Engineer: The target is a putative RNA pseudouridine synthase from Gammaproteobacteria: MSQSSQVLVPSIELVYQDDDFIVINKPAGISFHFEQDNLNSGIIPICEQQFGIAKLWPVHRLDKMTSGLLILAKNADVAEEFNAKFRQGLIDKYYLAIANKKPKKKMGWVKGDLASARRGSFKLLKSMDNPSITQFISQSLQFDDIEGPAPSYRLFLLKPHTGKTHQLRVVMKSLGSPICGDIRYQESEQAKQFDRGYLHAYALNFKWRGETIRLLHSPAQGGLFQNDVVQEQINEWSEPWRCFK

The starting minibinder is: MSSAERINEMLRIAKEHARRALAAGAESAELVTKVDGKTVTITVDKDGITIIRYEGLLIEFRVKPQ

Predicted starting complex, target first:
């Protein structure tokens, strides 16, 4: 079988490595898990092959649509250390999202339990038994070349304090500002107009072996993320750890 | 150059720059150089806090003196 019938495997960008772990810039559109019918699908086997590493361990995950920083451990002991840090909220995470509807509020906190909904989606509840917790700020985007009634484009900087399934996508929908290109949480015909789901894992801040590590990578994939107006606003948040109290 | 080769080279340069600056007792030191034809800025302070900046990438870590 020729390789022309196989899914093209993108070259994964390495962002950081040491003896214990690597951090990659995951491309949007690649699943975390092995996909059926393709032994080289999923981000972990792609990285193992590309970087010549016999085995990498998952310590957290990103949705298929989500691009950005992903930690992969080089051994099981390191993986357990990261798992414990994530459970204890000791790893600060910062995400960028783009929406095209005005939110109910422009900054603050969103808290609430997440519950299963139809078709593999989730919804935010008012109950607080085991809540998702997200802090955010945002800024309007003014694109000069849009005619007529323009959508209310807005860039969000999101700091989740929890790691629930689809958490940031549900949070954005609950604000009345579903993420642009999110085929699950944005209205279907609007979502199809975008070249990706606009959620990016922008920065990480944590302690490792007694020392602080901070990692940041601006999004490069997607026409909106590539736009100069958006890039200028991202640069205003070049130290996201200073953007929240 | 692959992304892995580029990041490894930037880390190597940053660690060497930091070790030299710390050995010299510098309060801070900045190196502007090129890797794979692109500009890389590396700073280190007196405590060994080292920052690599490259085209929307930032890596911060500590280098300890020898």
């Amino acid at each position: 079988m020729s390789q022309s019938s196989q899914v093209l495997v993108p070259s994964i960008e390495l962002v950081y490595q040491d003896d214990d772990f690597i951090v990659i810039n995951k491309p949007a559109g690649i699943s975390f898990h092995f996909e059926q019918d393709n032994l080289n699908s999923g981000i972990i086997p792609i990285c193992e092959q590309q970087f010549g590493i016999a085995k990498l361990w998952p310590v957290h995950r990103l949705d298929k649509m989500t691009s950005g920083l992903l930690i992969l451990a080089k051994n099981a002991d390191v993986a357990e250390e990261f798992n414990a840090k994530f459970r204890q909220g000791l790893i600060d995470k910062y995400y960028l999202a783009i929406a095209n509807k005005k939110p109910k509020k422009k900054m603050g906190w969103v808290k609430g339990d997440l519950a299963s909904a139809r078709r593999g989606s989730f919804k935010l509840l008012k109950s607080m038994d085991n809540p998702s917790i997200t802090q955010f700020i945002s800024q309007s985007l003014q694109f000069d070349d849009i005619e007529g009634p323009a959508p209310s484009y807005r860039l969000f900087l999101l700091k989740p304090h929890t790691g629930k399934t689809h958490q940031l996508r549900v949070v954005m929908k609950s604000l009345g500002s579903p993420i642009c290109g999110d085929i699950r949480y944005q209205e279907s015909e609007q979502a199809k107009q975008f070249d990706r789901g606009y959620l990016h894992a922008y920065a990480l801040n944590f302690k490792w072996r007694g020392e602080t590590i901070r990692l940041l990578h601006s999004p490069a994939q997607g026409g909106l993320f590539q736009n100069d107006v958006v890039q200028e606003q991202i640069n205003e948040w070049s130290e996201p750890w200073r953007c929240f109290k | 150059m692959s992304s892995a080769e580029r990041i490894n080279e930037m880390l190597r340069i940053a660690k060497e720059h930091a070790r030299r600056a710390l050995a010299a007792g510098a309060e801070s030191a900045e190196l502007v150089t090129k890797v794979d034809g692109k500009t890389v800025t590396i700073t280190v302070d007196k405590d060994g806090i080292t920052i690599i900046r490259y085209e929307g990438l930032l890596i911060e870590f500590r280098v300890k003196p020898q």

Analyst: All structures and binding effects discussed here are computed, not measured.

Engineer: Take L57E/F61L. In the binder's fourth strand, L57 packs against target V15 and H217, while F61 only grazes target T212. What does this do to the interaction?

Analyst: It is predicted to loosen it greatly, and no reliable bound arrangement emerges. Putting a charge where leucine covers the greasy V15 is a plausible cause, though F61L may contribute. The starting design remains the current lead.

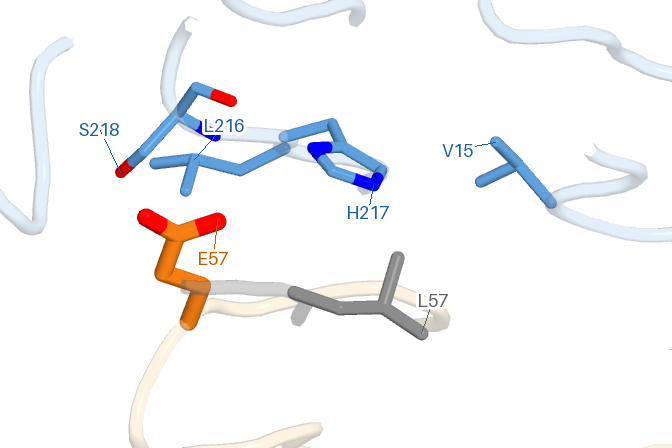
L57E laid onto the lead's pose by target V15, L216, H217 and S218, with the old side chain gray, the new one orange and target residues blue. Only one of the repeated predictions is pictured each time, with dashes for its possible hydrogen bonds; the discussion ignores those that don't recur across predictions.

Engineer: Would N8K/L57E make the binder better? N8, in its first helix, hydrogen-bonds to target Q17, and L57 lies against V15 and H217.

Analyst: Probably not; it looks far worse in the prediction, again with no dependable placement. L57E is common to both variants, which strengthens the suspicion against it and leaves the effect of N8K unknown.

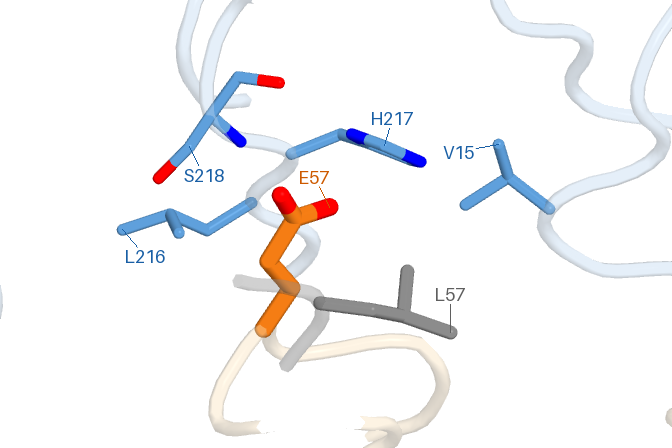
L57E overlaid on the lead's pose, near target V15, L216, H217 and S218.

Engineer: In N8T/R62E, N8 is the partner of target Q17, and R62, in the fourth strand, packs and forms a salt bridge with target E211. Does this damage binding?

Analyst: It does; predicted binding suffers. T8 keeps the hydrogen bond, and binder R6 gains a salt bridge to target E13. E62 still touches E211, but two acids cannot form a salt bridge, which is the likeliest cost.

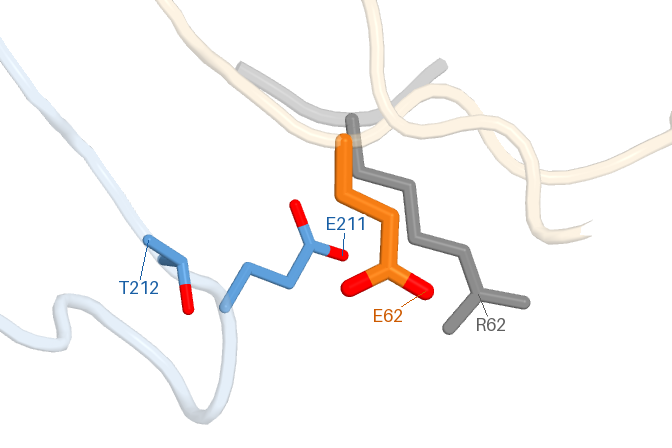
R62E beside target E211 and T212.

Engineer: Is binding preserved in L58I/R62E? Binder L58 packs on target L216 and pairs with it backbone to backbone, and R62 bridges to E211.

Analyst: No, it's sharply reduced in the prediction. I58 keeps the leucine's contacts, but E62 puts negative charge close to E211, and binder L11 loses its packing on target Y16. Repulsion probably contributes, and isoleucine's different branching may too.

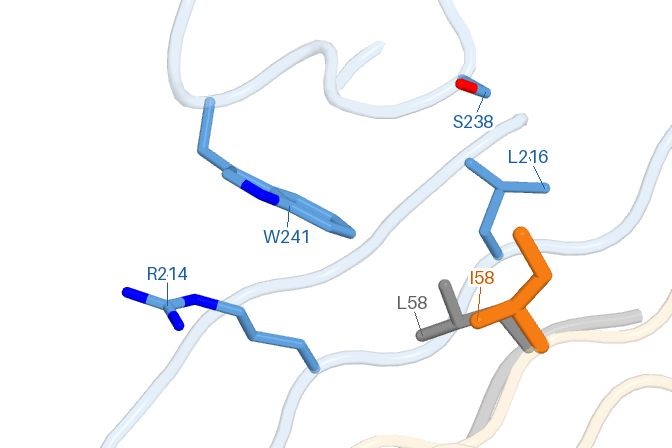
L58I among target R214, L216, S238 and W241.

Engineer: Is I59F/R62K predicted to bind better or worse than the current lead? I59, also in the fourth strand, rests on target Y16 and L215, and R62 pairs with E211.

Analyst: Far worse, by prediction, with no trustworthy complex. Lysine keeps the positive charge, so I suspect the phenyl ring fits poorly in isoleucine's place, but the replacements can't be separated.

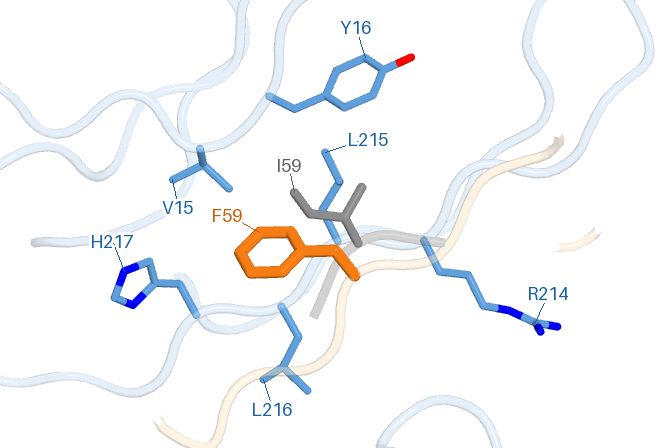
I59F laid onto the lead's pose, near target V15, Y16 and L215.

Engineer: What does L58Y/P65R do to the interaction? L58 has its backbone pairing and packing with target L216, while P65, in the binder's tail, has no steady target contact.

Analyst: It is predicted to tighten it. Y58 keeps the L216 contacts and also packs against target R214 and W241, while R65 finds no lasting partner. The broad aromatic ring probably covers surface that leucine cannot reach, although P65R may help indirectly. Both replacements carry forward in the new lead.

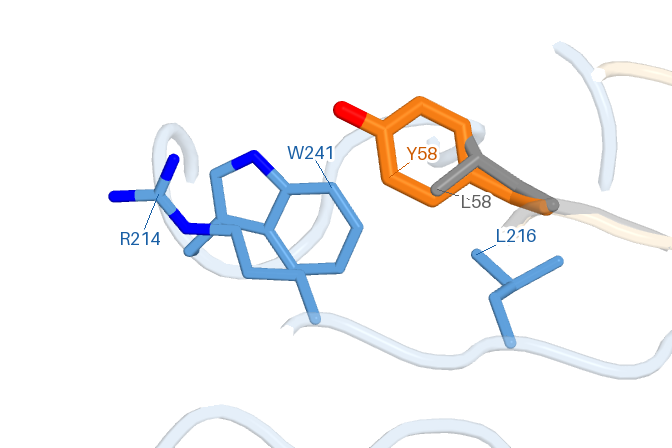
L58Y with target R214, L216 and W241.

Engineer: Would M10I/V40L make that binder better? M10 is in its first helix and V40 in its second strand, and neither consistently touches the target.

Analyst: Probably, yes; predicted binding improves. Neither new residue engages the target, and Y58 even stops packing on R214, so the contacts don't explain the gain. Better packing within the binder is one guess. The current lead now carries these replacements along with L58Y/P65R.

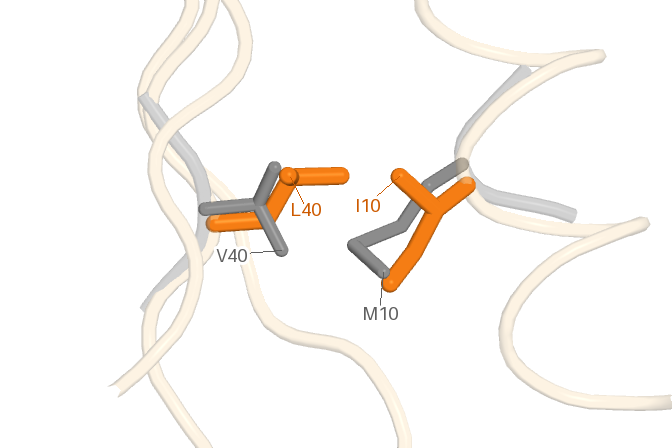
M10I and V40L, with no target residue near enough to be drawn.

Engineer: Does A4R/Y58E damage binding? A4, in the first helix, brushes target L14 and F51. Y58 pairs with target L216 and packs on it and W241.

Analyst: It does, severely, in the prediction, and the binder has no convincing position. Glutamate would be a poor cover for leucine and tryptophan, and a long, charged arginine may not suit the surface near L14 and F51 either.

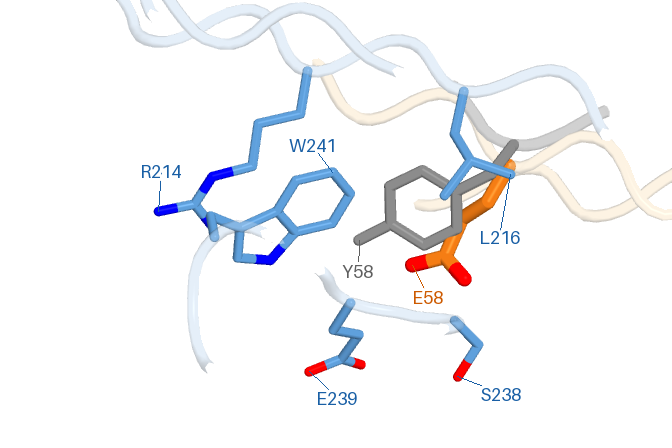
Y58E overlaid on the lead's pose, near target R214, L216, E239 and W241.

Engineer: Is binding preserved in R62K/K64L? Binder R62 and K64, the latter in the tail, both pack against target E211 and form salt bridges with it.

Analyst: No, it's predicted to be reduced. K62 keeps the packing and salt bridge, while L64 makes no steady contact. Less positive charge around E211 could matter, or lysine may be an imperfect substitute for arginine's broader charged group.

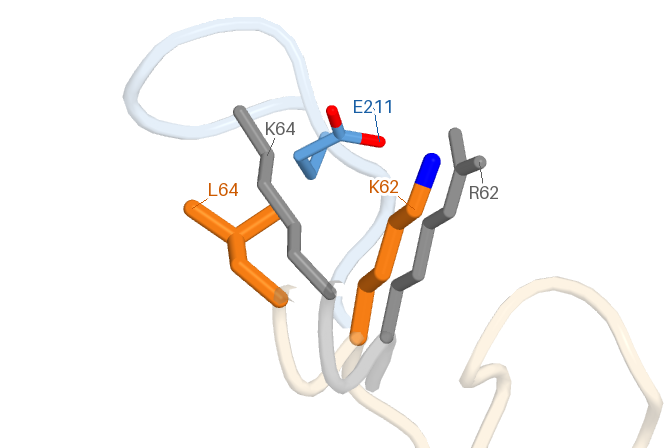
R62K and K64L beside target E211.

Engineer: Would R53E/I59M be expected to bind better or worse? R53, in the binder's third strand, only skims target E239, and I59 sits on Y16 and L215.

Analyst: Much worse than the current lead, according to the model, which cannot place it reliably. Flexible methionine may fill the site less snugly than isoleucine, and E53 would bring an acid near E239. Either could be responsible.

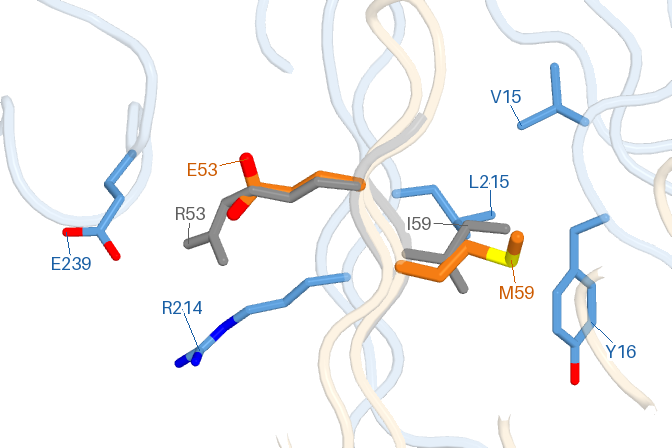
I59M and R53E with target V15, Y16, R214, L215 and E239.

Engineer: Say what S3N/N8H does to the interaction. S3, early in the first helix, hydrogen-bonds to the backbone of target I12 and L14 and packs on E13. N8 bonds to Q17.

Analyst: It is expected to loosen it. H8 still bonds to Q17. N3 packs on E13 and L14 and keeps the bond to L14's backbone, but loses the one to I12. Serine's small hydroxyl may suit that stretch of backbone better, though H8 could share the blame.

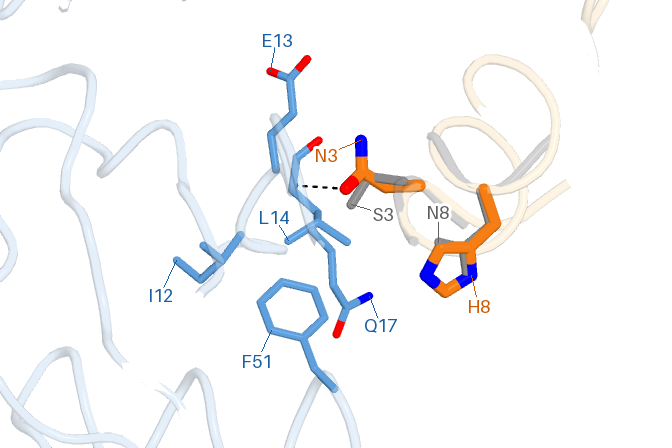
S3N and N8H near target I12, E13, L14, Q17 and F51.

Engineer: Would I7L/I59L make the binder better? From the first helix, I7 packs on target L14 and V15, while I59 covers Y16 and L215.

Analyst: Probably not; the prediction is far worse. Both leucines keep those contacts, and L7 also reaches Y16. But binder N8 loses target Q17, L11 loses Y16, and L57 loses V15. Moving the side-chain branches seems to unsettle the neighbors, so shape may matter here as well as hydrophobicity.

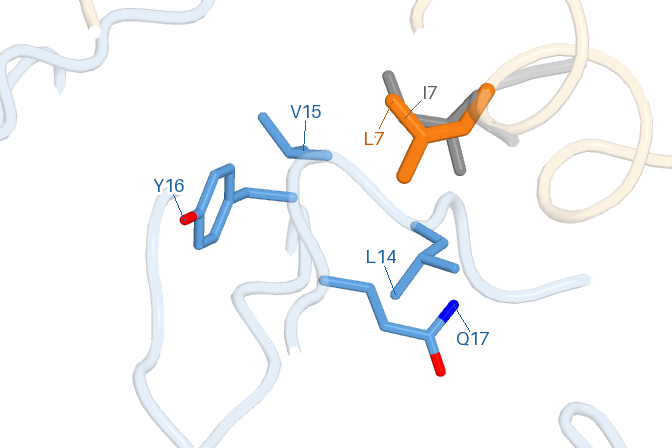
I7L against target L14, V15, Y16 and Q17.

Engineer: Assess whether A4I/R62I damages binding. A4 lightly touches target L14 and F51, and R62 has its salt bridge to E211.

Analyst: It does; computed binding falls steeply. I4 packs on L14, but I62 makes only glancing contact with E211 and has no charge to offer it. Losing that pairing fits the R62E variants, though extra bulk at position 4 may also cost something.

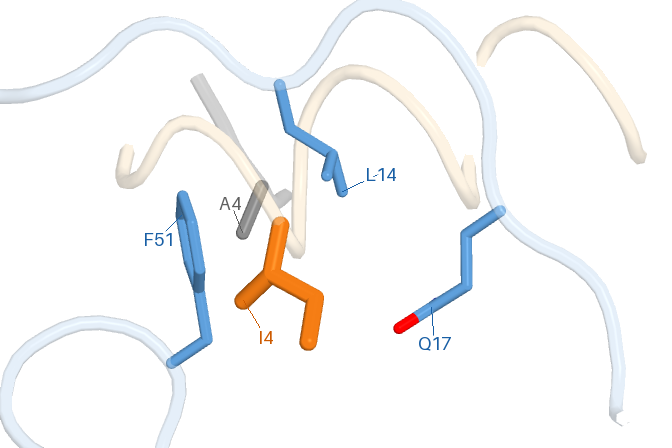
A4I near target L14, Q17 and F51.

Engineer: Is binding preserved in I59L/F61H? I59 packs on target Y16 and L215, and F61 hardly meets T212.

Analyst: No, it's predicted to drop heavily, with no credible docked structure. Recurring in another poor variant makes I59L suspect. F61 could also support the binder's own fold, a job the more polar histidine might do badly.

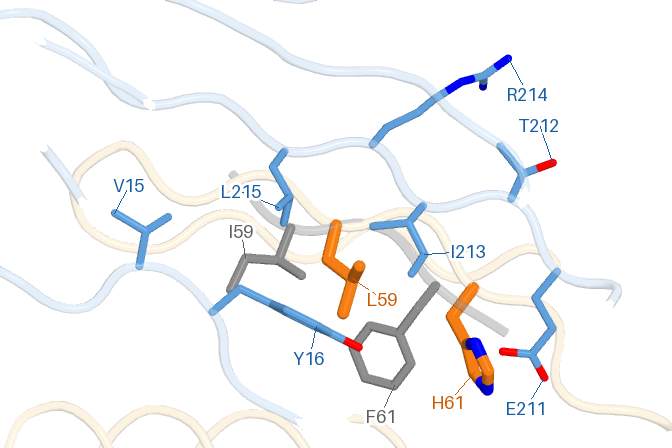
I59L and F61H with target V15, Y16, T212 and L215.

Engineer: Is S28N/K64P predicted to bind better or worse? S28, in the binder's first strand, has no regular target contact, and K64 packs and forms a salt bridge with E211.

Analyst: Neither; it is predicted to be about the same, and the current lead stays. Neither N28 nor P64 holds on to the target, so the K64 salt bridge looks dispensable. That weakens the lost-charge explanation for R62K/K64L and points toward R62K, or something particular to leucine at 64.

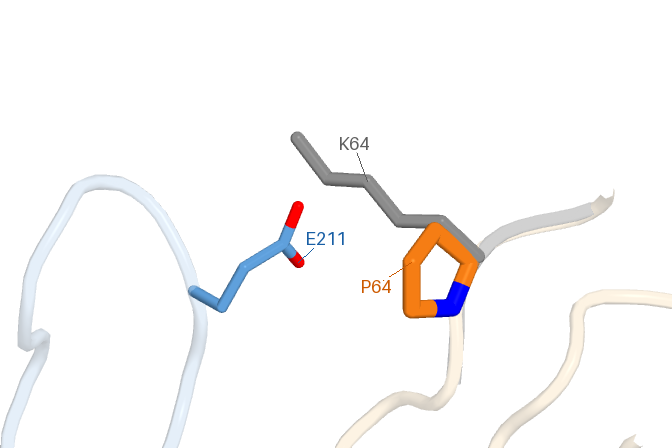
K64P near target E211.

Engineer: What does L57E/F61K do to the interaction? L57 lies on target V15 and H217, and F61 is at the fringe of T212.

Analyst: It loosens it greatly in the prediction, leaving the bound position uncertain. Every variant with L57E fares this way, whatever accompanies it, consistent with a need for nonpolar packing there. K61 may add harm of its own.

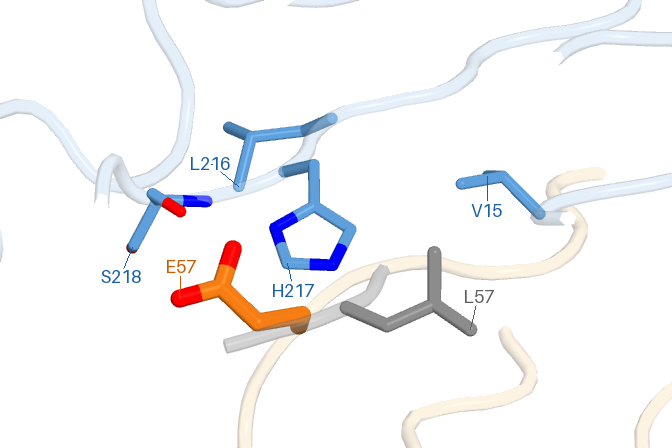
L57E laid onto the lead's pose beside target V15, L216, H217 and S218.

Engineer: Would I7V/R62L make the binder better? I7 rests against target L14 and V15, and R62 pairs with E211.

Analyst: Probably not; it looks far worse, and no well-defined complex is predicted. Valine offers less surface to L14 and V15, and leucine cannot complement the charge of E211. Both losses may contribute.

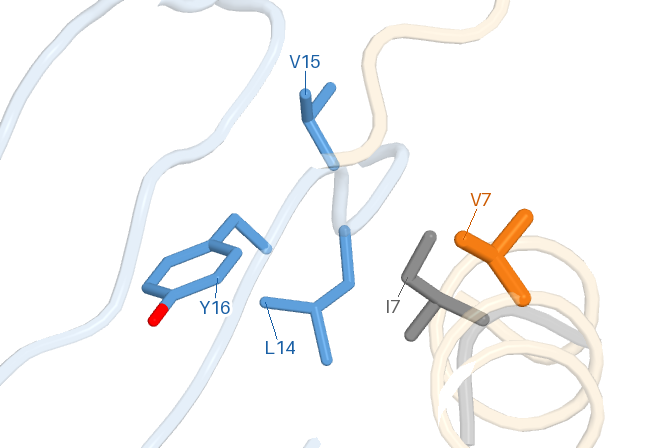
I7V overlaid on the lead's pose, with target L14, V15 and Y16.

Engineer: Does K38G/Y58R damage binding? K38, in the binder's second strand, has no stable target contact. Y58 pairs with the backbone of target L216 and packs on L216 and W241.

Analyst: It does; predicted binding suffers badly. The binder shifts on the target, and neither R58 nor G38 makes steady contact. As with Y58E, a charged side chain probably suits this hydrophobic patch poorly, though glycine could also weaken the binder's sheet.

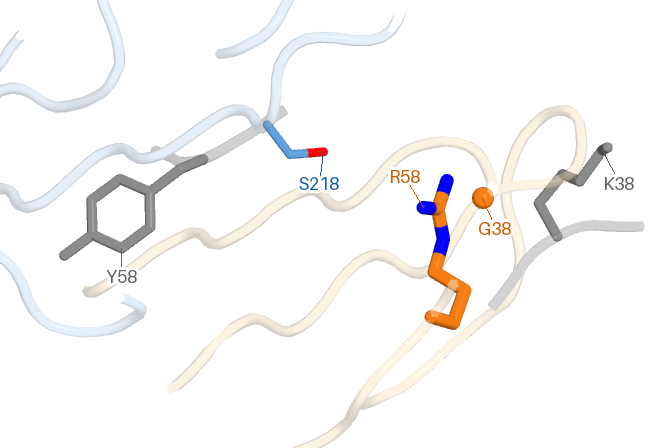
Y58R and K38G near target S218, with the old binder laid onto the new pose.

Engineer: Which design comes out best overall?

Analyst: The one carrying M10I/V40L/L58Y/P65R, which has a confidently modelled interface and is predicted to bind better than the start: MSSAERINEILRIAKEHARRALAAGAESAELVTKVDGKTLTITVDKDGITIIRYEGLYIEFRVKRQ

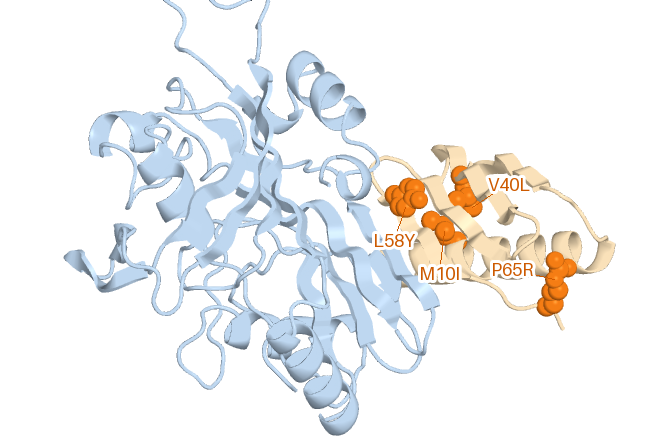
The whole final complex, with the target pale blue, the binder pale orange and side chains that differ from the start as orange spheres.

Engineer: What does this target want from a binder?

Analyst: The predictions favor a strand laid along the target's own, with binder G56, Y58 and E60 pairing with the backbone of target S218, L216 and R214. On that strand they favor leucine at 57 against V15 and H217, tyrosine at 58 over L216 and W241, and isoleucine at 59 on Y16 and L215. Arginine at 62 complements E211, while lysine at 64 seems optional. E60 also forms a salt bridge with R214, though it is never varied.

On the helix, they favor a small hydroxyl at 3 for the backbone of target I12 and L14, isoleucine at 7 against L14 and V15, and a hydrogen-bonding side chain at 8 for Q17. Binder L11, also never varied, packs on Y16.

They disfavor charges at 57 or 58, acidic or hydrophobic residues at 62, and even conservative replacements at 7 and 59. Variants altering A4 or F61 also fare poorly. Because every variant combines replacements, these preferences for single positions remain inferences.